# Mutating a minibinder against an Acinetobacter phosphotransferase

The starting design was a helical minibinder of 64 residues, directed at a phosphotransferase from Acinetobacter.

Target: MHAALKDFKLERAFVRDHAYWYNVAQEIKPSLNAADKVLLGKLLGLYEALTAVYPDRPRGFIHSDLFRDNTLFEGDQLKGILDFYELNKDEFLFDIAITLNDFCTNYPEVTLNAEKANAFLKAYETVRPLTEDEKSCLELYLAMAAGRFWMMRLQVAQKNAAEGRTGEDILQKNPEEMRNMLIERLKFVTA

Starting binder: SDDEFYFAINLLRYLYLLRVISSKRFKNFSEERKKRIKSIFNRLEELFKKNGVDVEELKKKFLS

Modelled complex:
């Protein structure tokens, strides 16, 4: 089984932050129960499938003002800017998905409030219209955003436990909320 | 194990792309997009065949 499966690595023409989340998934996977391993695999499999089908997802800087005044770059400065660009570059759709999950979610059930989400999206599109591919991936990106926070909270919890920081006095966010949100968002990811 | 994890991811990716290729929406995609999707699908299919997977049986089971 193990030797026969070693060639199933995902092909990666990736930006760096995508590879980062796969590494996080590998780090936390040994501590997951069977159901959570299936959940994580489902998320990542759908992510790979849909992003391959719908590639037109614009990217930009979260803190990009540093580059606006640097039109006079030379040699090594240009290389430094491109390296920085790759480190801070992310798809706008992730920023939208994080915002929707944060501000347009019904609590405690963590379901998406469709009316609030649609209102936000209409307002957002007055500034930047979404591509058709972005619209097709929105539900996936809501799920992936929740999944990223779920994985990050699990990683923090594992690190605290490994270093003996546990109990009531530890300030760490609850992974279960993001896990439940991931499950709810996956219900709307269609073929 | 890591190999099982990546196998599960690639299996879902393969089956999803199979469904897309078989769909009416695929016919409406640009030729460039169709070509890229088929290229990924064919590479996954070759990977499965190389590792002893009966892809024709798998496709029959999934599409039934």

The binder laid its first helix along a largely nonpolar stretch of the target. Binder Phe5, Ile9, Leu12 and Tyr16 followed a track running from target Leu40 to Leu50, where Gly41, Gly45 and Ala49 left room for incoming side chains. Binder Tyr6 rested against target Tyr22. Farther along, binder Val20, Phe29 and Ile37 gathered around target Val53, while binder Arg25, Arg33 and Arg36 made polar contacts.

All structures and outcomes here were computed rather than measured, so every statement about binding is a prediction. Each trial mutated the incumbent, meaning the best design up to that point, and was compared with it.

## Trial 1: E4I/Y16R

In a word, the prediction for E4I/Y16R was worse. Binder Glu4 had no stable partner, whereas Tyr16 had packed against target Leu46, Ala49, Leu50 and Ala191 and hydrogen-bonded to the backbone of Thr190. The variant could not be placed reliably, so its contacts were unknown. A charged arginine plausibly suited that nonpolar patch poorly, but Ile4 may also have contributed. The starting design remained the incumbent.

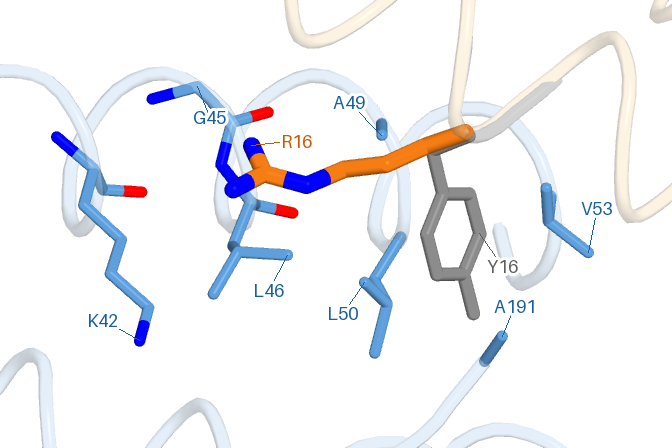
Y16R laid onto the earlier pose near target Leu46, Ala49, Leu50 and Ala191, with the old side chain gray, the new one orange and target residues blue. In every panel, a dashed line is a polar contact in that particular model; the text counts only contacts that most of the models share.

## Trial 2: Y16F/F29A

With Y16F/F29A, predicted affinity fell. Binder position 16 kept its ring but lost its hydroxyl, while position 29 lost the ring that had covered target Val53 and Tyr54. Again no dependable pose emerged. Cutting phenylalanine to alanine was the more drastic change, although this pair alone could not assign responsibility. Neither mutation was kept.

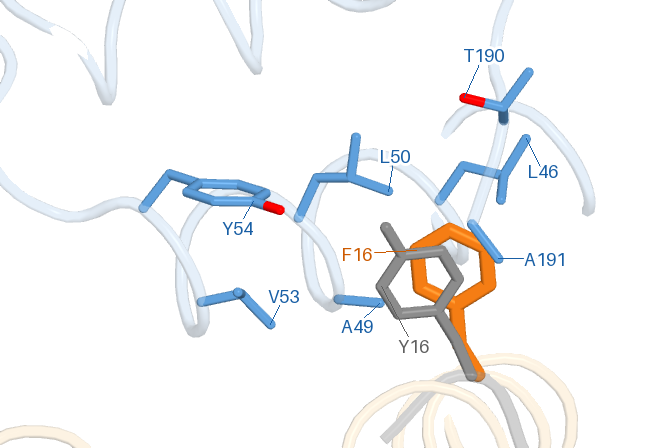
Y16F laid onto the earlier pose, with target Leu46, Ala49, Leu50, Thr190 and Ala191.

## Trial 3: Y6E

The Y6E binder was predicted to hold the target far more tightly. Binder Tyr6 had packed against target Tyr22, and the glutamate hydrogen-bonded to it instead. Elsewhere, binder Tyr16 lost contact with target Ala49 and Leu50. A carboxylate is a good partner for a tyrosine hydroxyl, but the gain could equally have come from removing an awkward ring. Y6E entered the incumbent.

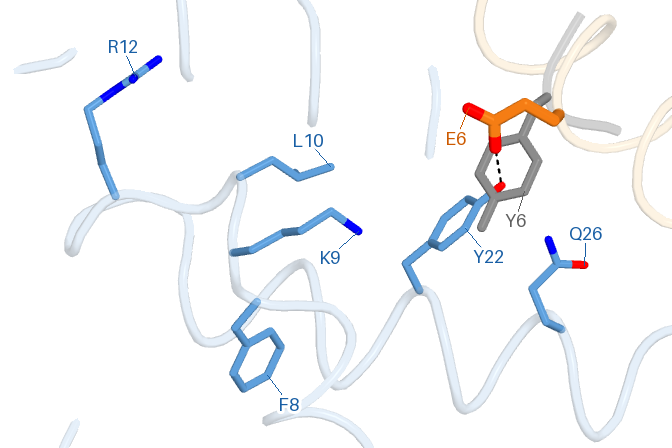
Y6E beside target Tyr22 and Gln26.

## Trial 4: I9V

Carrying I9V, the binder was essentially unchanged in predicted binding. In the incumbent, binder Ile9 touched target Tyr22 and Leu44, while valine, one carbon smaller, reached only Leu44. The isoleucine's contact with Tyr22 apparently contributed little. Ile9 stayed.

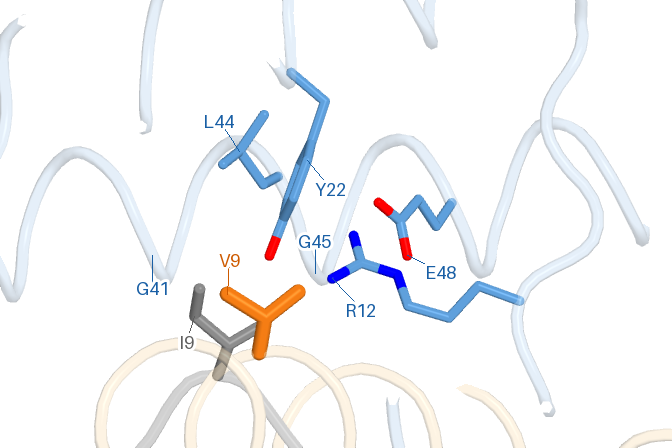
I9V with target Tyr22, Gly41, Leu44 and Gly45.

## Trial 5: F29M

The outcome of F29M was a large loss of predicted binding. Phe29, in a binder loop, had packed against target Val53 and Tyr54, but methionine only grazed Val53. Both side chains are hydrophobic, so the broad, rigid shape of the ring probably mattered. This also made F29A the likelier cause of the loss in trial 2. Phe29 was retained.

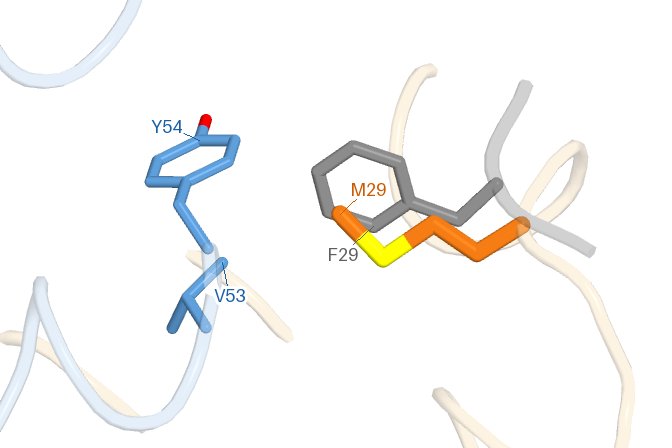
F29M next to target Val53 and Tyr54.

## Trial 6: I9Y

For I9Y, the computed verdict was far better. Binder Tyr9 kept the isoleucine's contacts with target Tyr22 and Leu44, added Gly41 and Gly45, and hydrogen-bonded to Glu48. Glycines leave an open patch on a helix, and the ring plausibly covered space that isoleucine and valine could not.

The neighbors adjusted too. Binder Asp3 took over from Asp2 in the salt bridge to target Lys29, binder Glu4 reached target Ala34, and binder Phe5 reached target Tyr22, while binder Arg36 lost a contact with target Pro55. The incumbent now carried Y6E/I9Y.

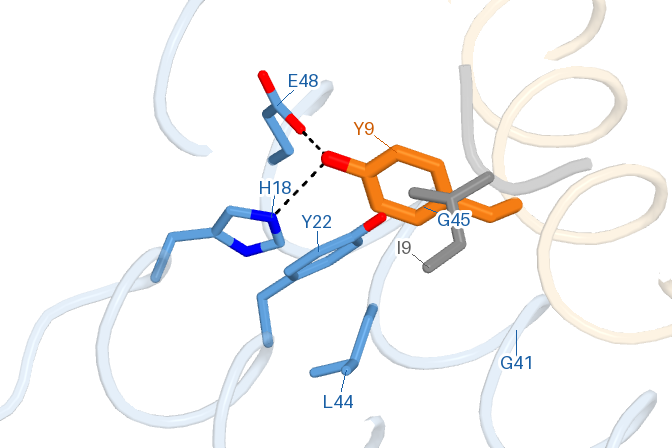
I9Y among target Tyr22, Gly41, Leu44, Gly45 and Glu48.

## Trial 7: Y9H/R19M

With Y9H/R19M, modelled affinity dropped sharply. The binder took a different pose, in which His9 had left the glycine patch to contact target Ile62 and Tyr85 and hydrogen-bond to Asp95. Binder Met19 met target Phe103, whereas Arg19 had rested on Ala191. The smaller, more polar histidine may have anchored the original pose less well, but the two mutations were not tested separately. Both were discarded.

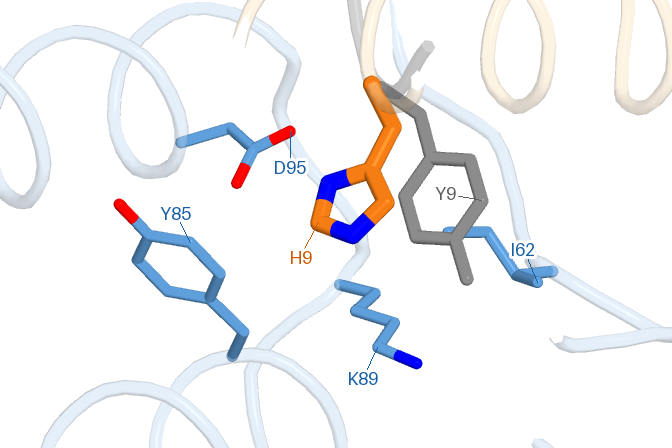
Y9H with the old binder laid onto the new pose, near target Ile62, Tyr85, Lys89 and Asp95.

## Trial 8: A8W

The A8W binder was expected to bind about as well as the incumbent. Binder Ala8 touched target Val38 and Gly41, and tryptophan kept both and added Lys42, while binder Glu4 lost target Ala34. There was evidently room for a large ring, but filling it brought no net benefit. Ala8 stayed.

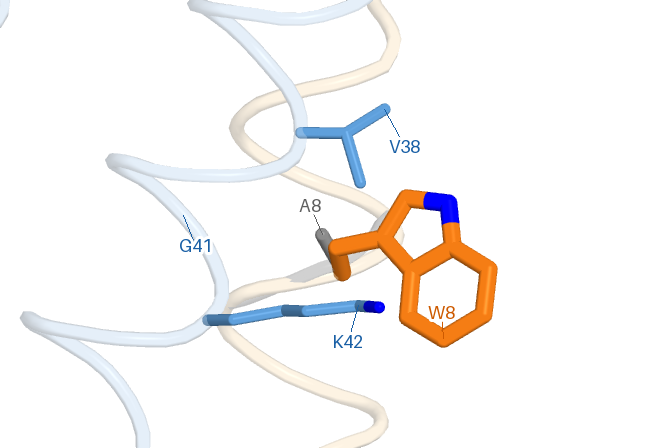
A8W against target Val38, Gly41 and Lys42.

## Trial 9: D3E/L17I

Carrying D3E/L17I, the binder was impaired in predicted binding. Binder Asp3 had formed a salt bridge with target Lys29, but Glu3 found no lasting partner. Binder Glu6 took up that bridge, and Asp2 also touched the lysine. At binder position 17, isoleucine contacted target Ala49 just as leucine had.

The rearranged charges or the lower helix propensity of isoleucine could have been responsible, and the contacts did not settle which. The incumbent stood.

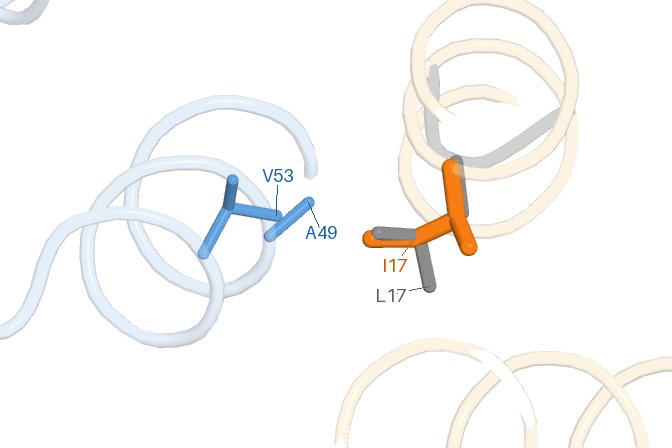
L17I near target Ala49 and Val53.

## Trial 10: E6A/Y16T

The outcome of E6A/Y16T was no real change in predicted binding. Binder Ala6 gave up the glutamate's hydrogen bonds, which by then reached target Tyr22 and Gln26. Binder Tyr16 was again touching target Leu46, Ala49, Leu50 and Ala191, and threonine kept only Ala49 and Leu50.

Unless the mutations offset each other, neither those hydrogen bonds nor that ring was essential. The gain in trial 3 may therefore have owed more to removing Tyr6 than to adding glutamate. The pair was not adopted.

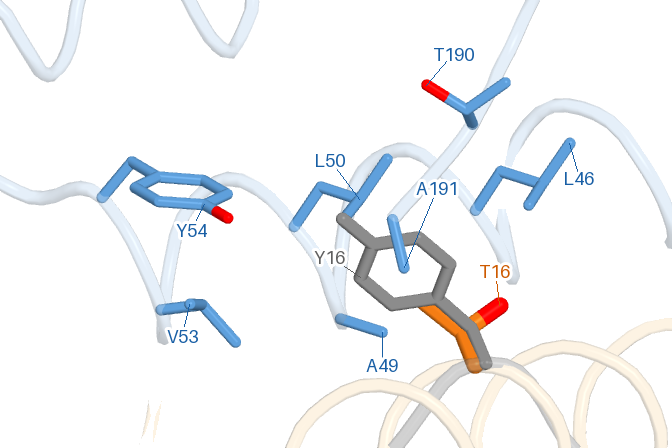
Y16T with target Leu46, Ala49, Leu50 and Ala191.

## Trial 11: L17E

L17E came out worse in the prediction. Binder Leu17 had packed on target Ala49, whereas glutamate made no persistent contact and the pose changed. A carboxylate beside a small nonpolar residue has nothing to repay the cost of shedding water, which may explain the loss. Leu17 was kept.

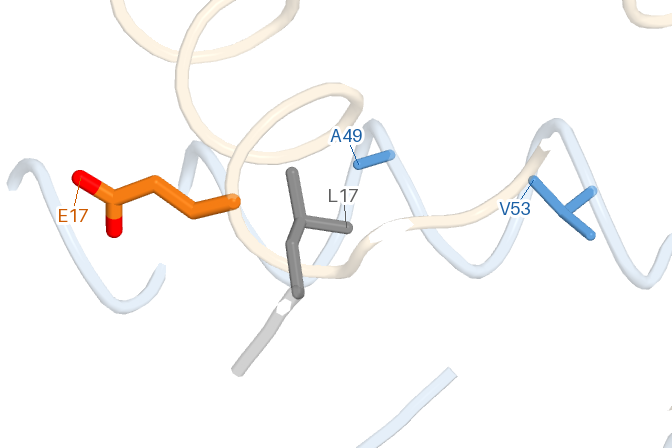
L17E near target Ala49 and Val53.

## Trial 12: L12A/R13Q

With L12A/R13Q, predicted affinity rose. Binder Ala12 kept the leucine's contacts with target Lys42 and Leu46 and added Gly45. Binder Gln13 gave up the arginine's salt bridge to target Glu48, but still packed on Gly45 and Glu48 and added Ala49. Binder Val20 lost touch with target Val53.

The shorter side chains may have let the helices settle together more comfortably, although neither mutation could be credited alone. Both joined Y6E/I9Y in the incumbent.

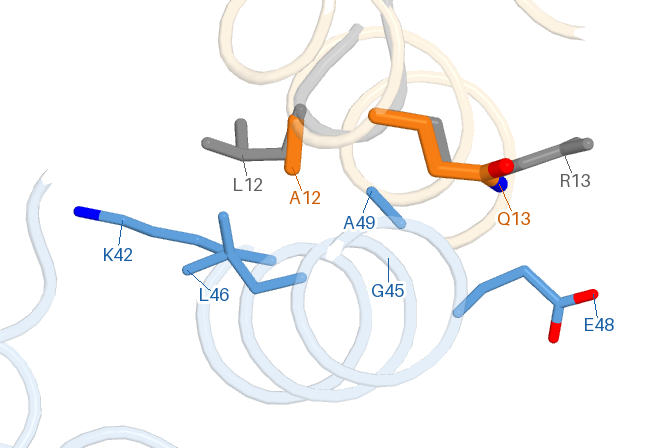
L12A/R13Q facing target Lys42, Gly45, Leu46, Glu48 and Ala49.

## Trial 13: R36M

The R36M binder was modelled as binding much like the incumbent. Arg36, on the binder's third helix, had hydrogen-bonded to the backbone of target Ala52, and methionine packed against that residue instead. Either kind of contact seemed to serve, or neither mattered much. Arg36 stayed.

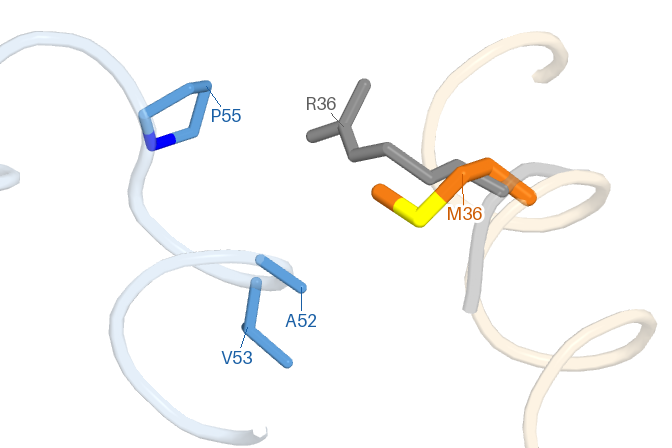
R36M beside target Ala52, Val53 and Pro55.

## Trial 14: E6T/Y16F

Carrying E6T/Y16F, the binder showed little change in expected binding. Binder Thr6 lost the hydrogen bonds to target Tyr22 and Gln26. Binder Phe16 kept all the tyrosine's packing partners and added target Thr190. This agreed with trial 10, and suggested that the hydroxyl at position 16 was dispensable in this design. Neither mutation was carried forward.

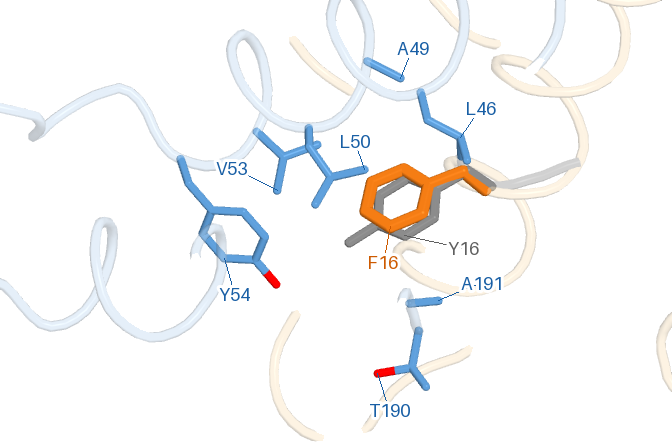
Y16F among target Leu46, Ala49, Leu50, Thr190 and Ala191.

## Trial 15: A12F

The outcome of A12F was no appreciable shift in predicted binding. Binder Phe12 touched target Lys42 and Leu46 but lost the alanine's contact with Gly45, and binder Val20 regained target Val53. Since a large ring did about as well as a methyl group, small size at position 12 was unlikely to explain trial 12 by itself. Ala12 stayed.

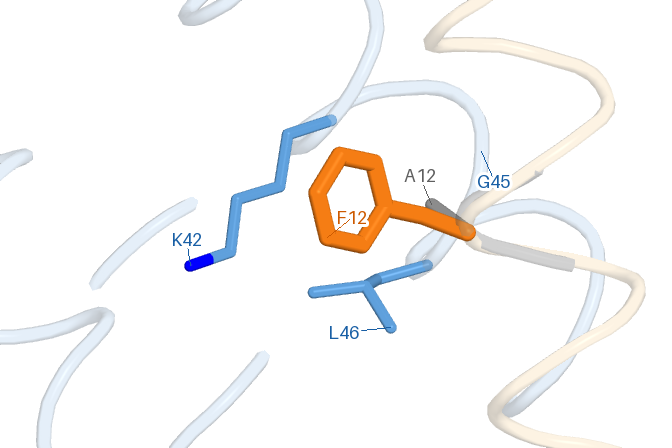
A12F against target Lys42, Gly45 and Leu46.

## The resulting design

The best design carried Y6E/I9Y/L12A/R13Q. It was predicted to bind far better than the start, and its interface was modelled with confidence.

Final binder: SDDEFEFAYNLAQYLYLLRVISSKRFKNFSEERKKRIKSIFNRLEELFKKNGVDVEELKKKFLS

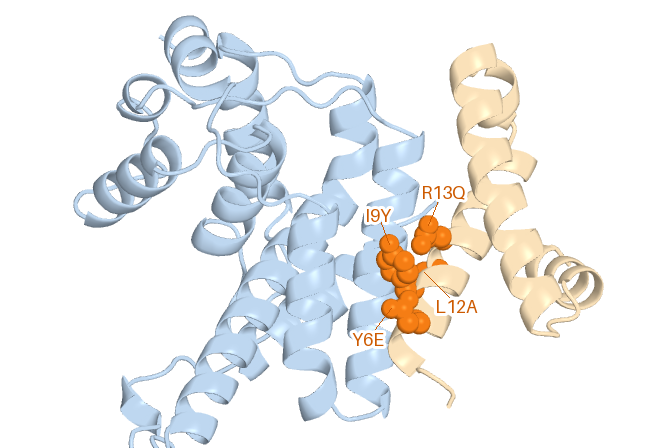
The final complex, with the target pale blue, the binder pale orange and the side chains that differ from the start as orange spheres.

## What this target wants

The predictions favored aromatic rings at two binder positions: Tyr9 across target Tyr22, Gly41, Leu44 and Gly45, and Phe29 against target Val53 and Tyr54. The hydrogen bond from Tyr9 to target Glu48 was absent from the final model, so packing seemed the more durable contribution. Binder Phe5 also packed extensively, and binder Arg25 and Arg33 kept polar contacts with target Tyr54 and Asp133, respectively, but none of these was varied.

At binder position 6, glutamate was favored over tyrosine, and alanine or threonine appeared to serve in double mutants. Ala12 with Gln13 was favored as a pair, even at the cost of a salt bridge. Position 17 did best with leucine against target Ala49. Position 16 accepted tyrosine, phenylalanine or threonine in later designs, while positions 8, 12 and 36 tolerated quite different side chains without gain.

The predictions argued against giving up the rings at binder positions 9 and 29, keeping tyrosine at 6, or placing glutamate at 17. Less certainly, because each came with a second mutation, they also disfavored histidine at 9 and arginine at 16.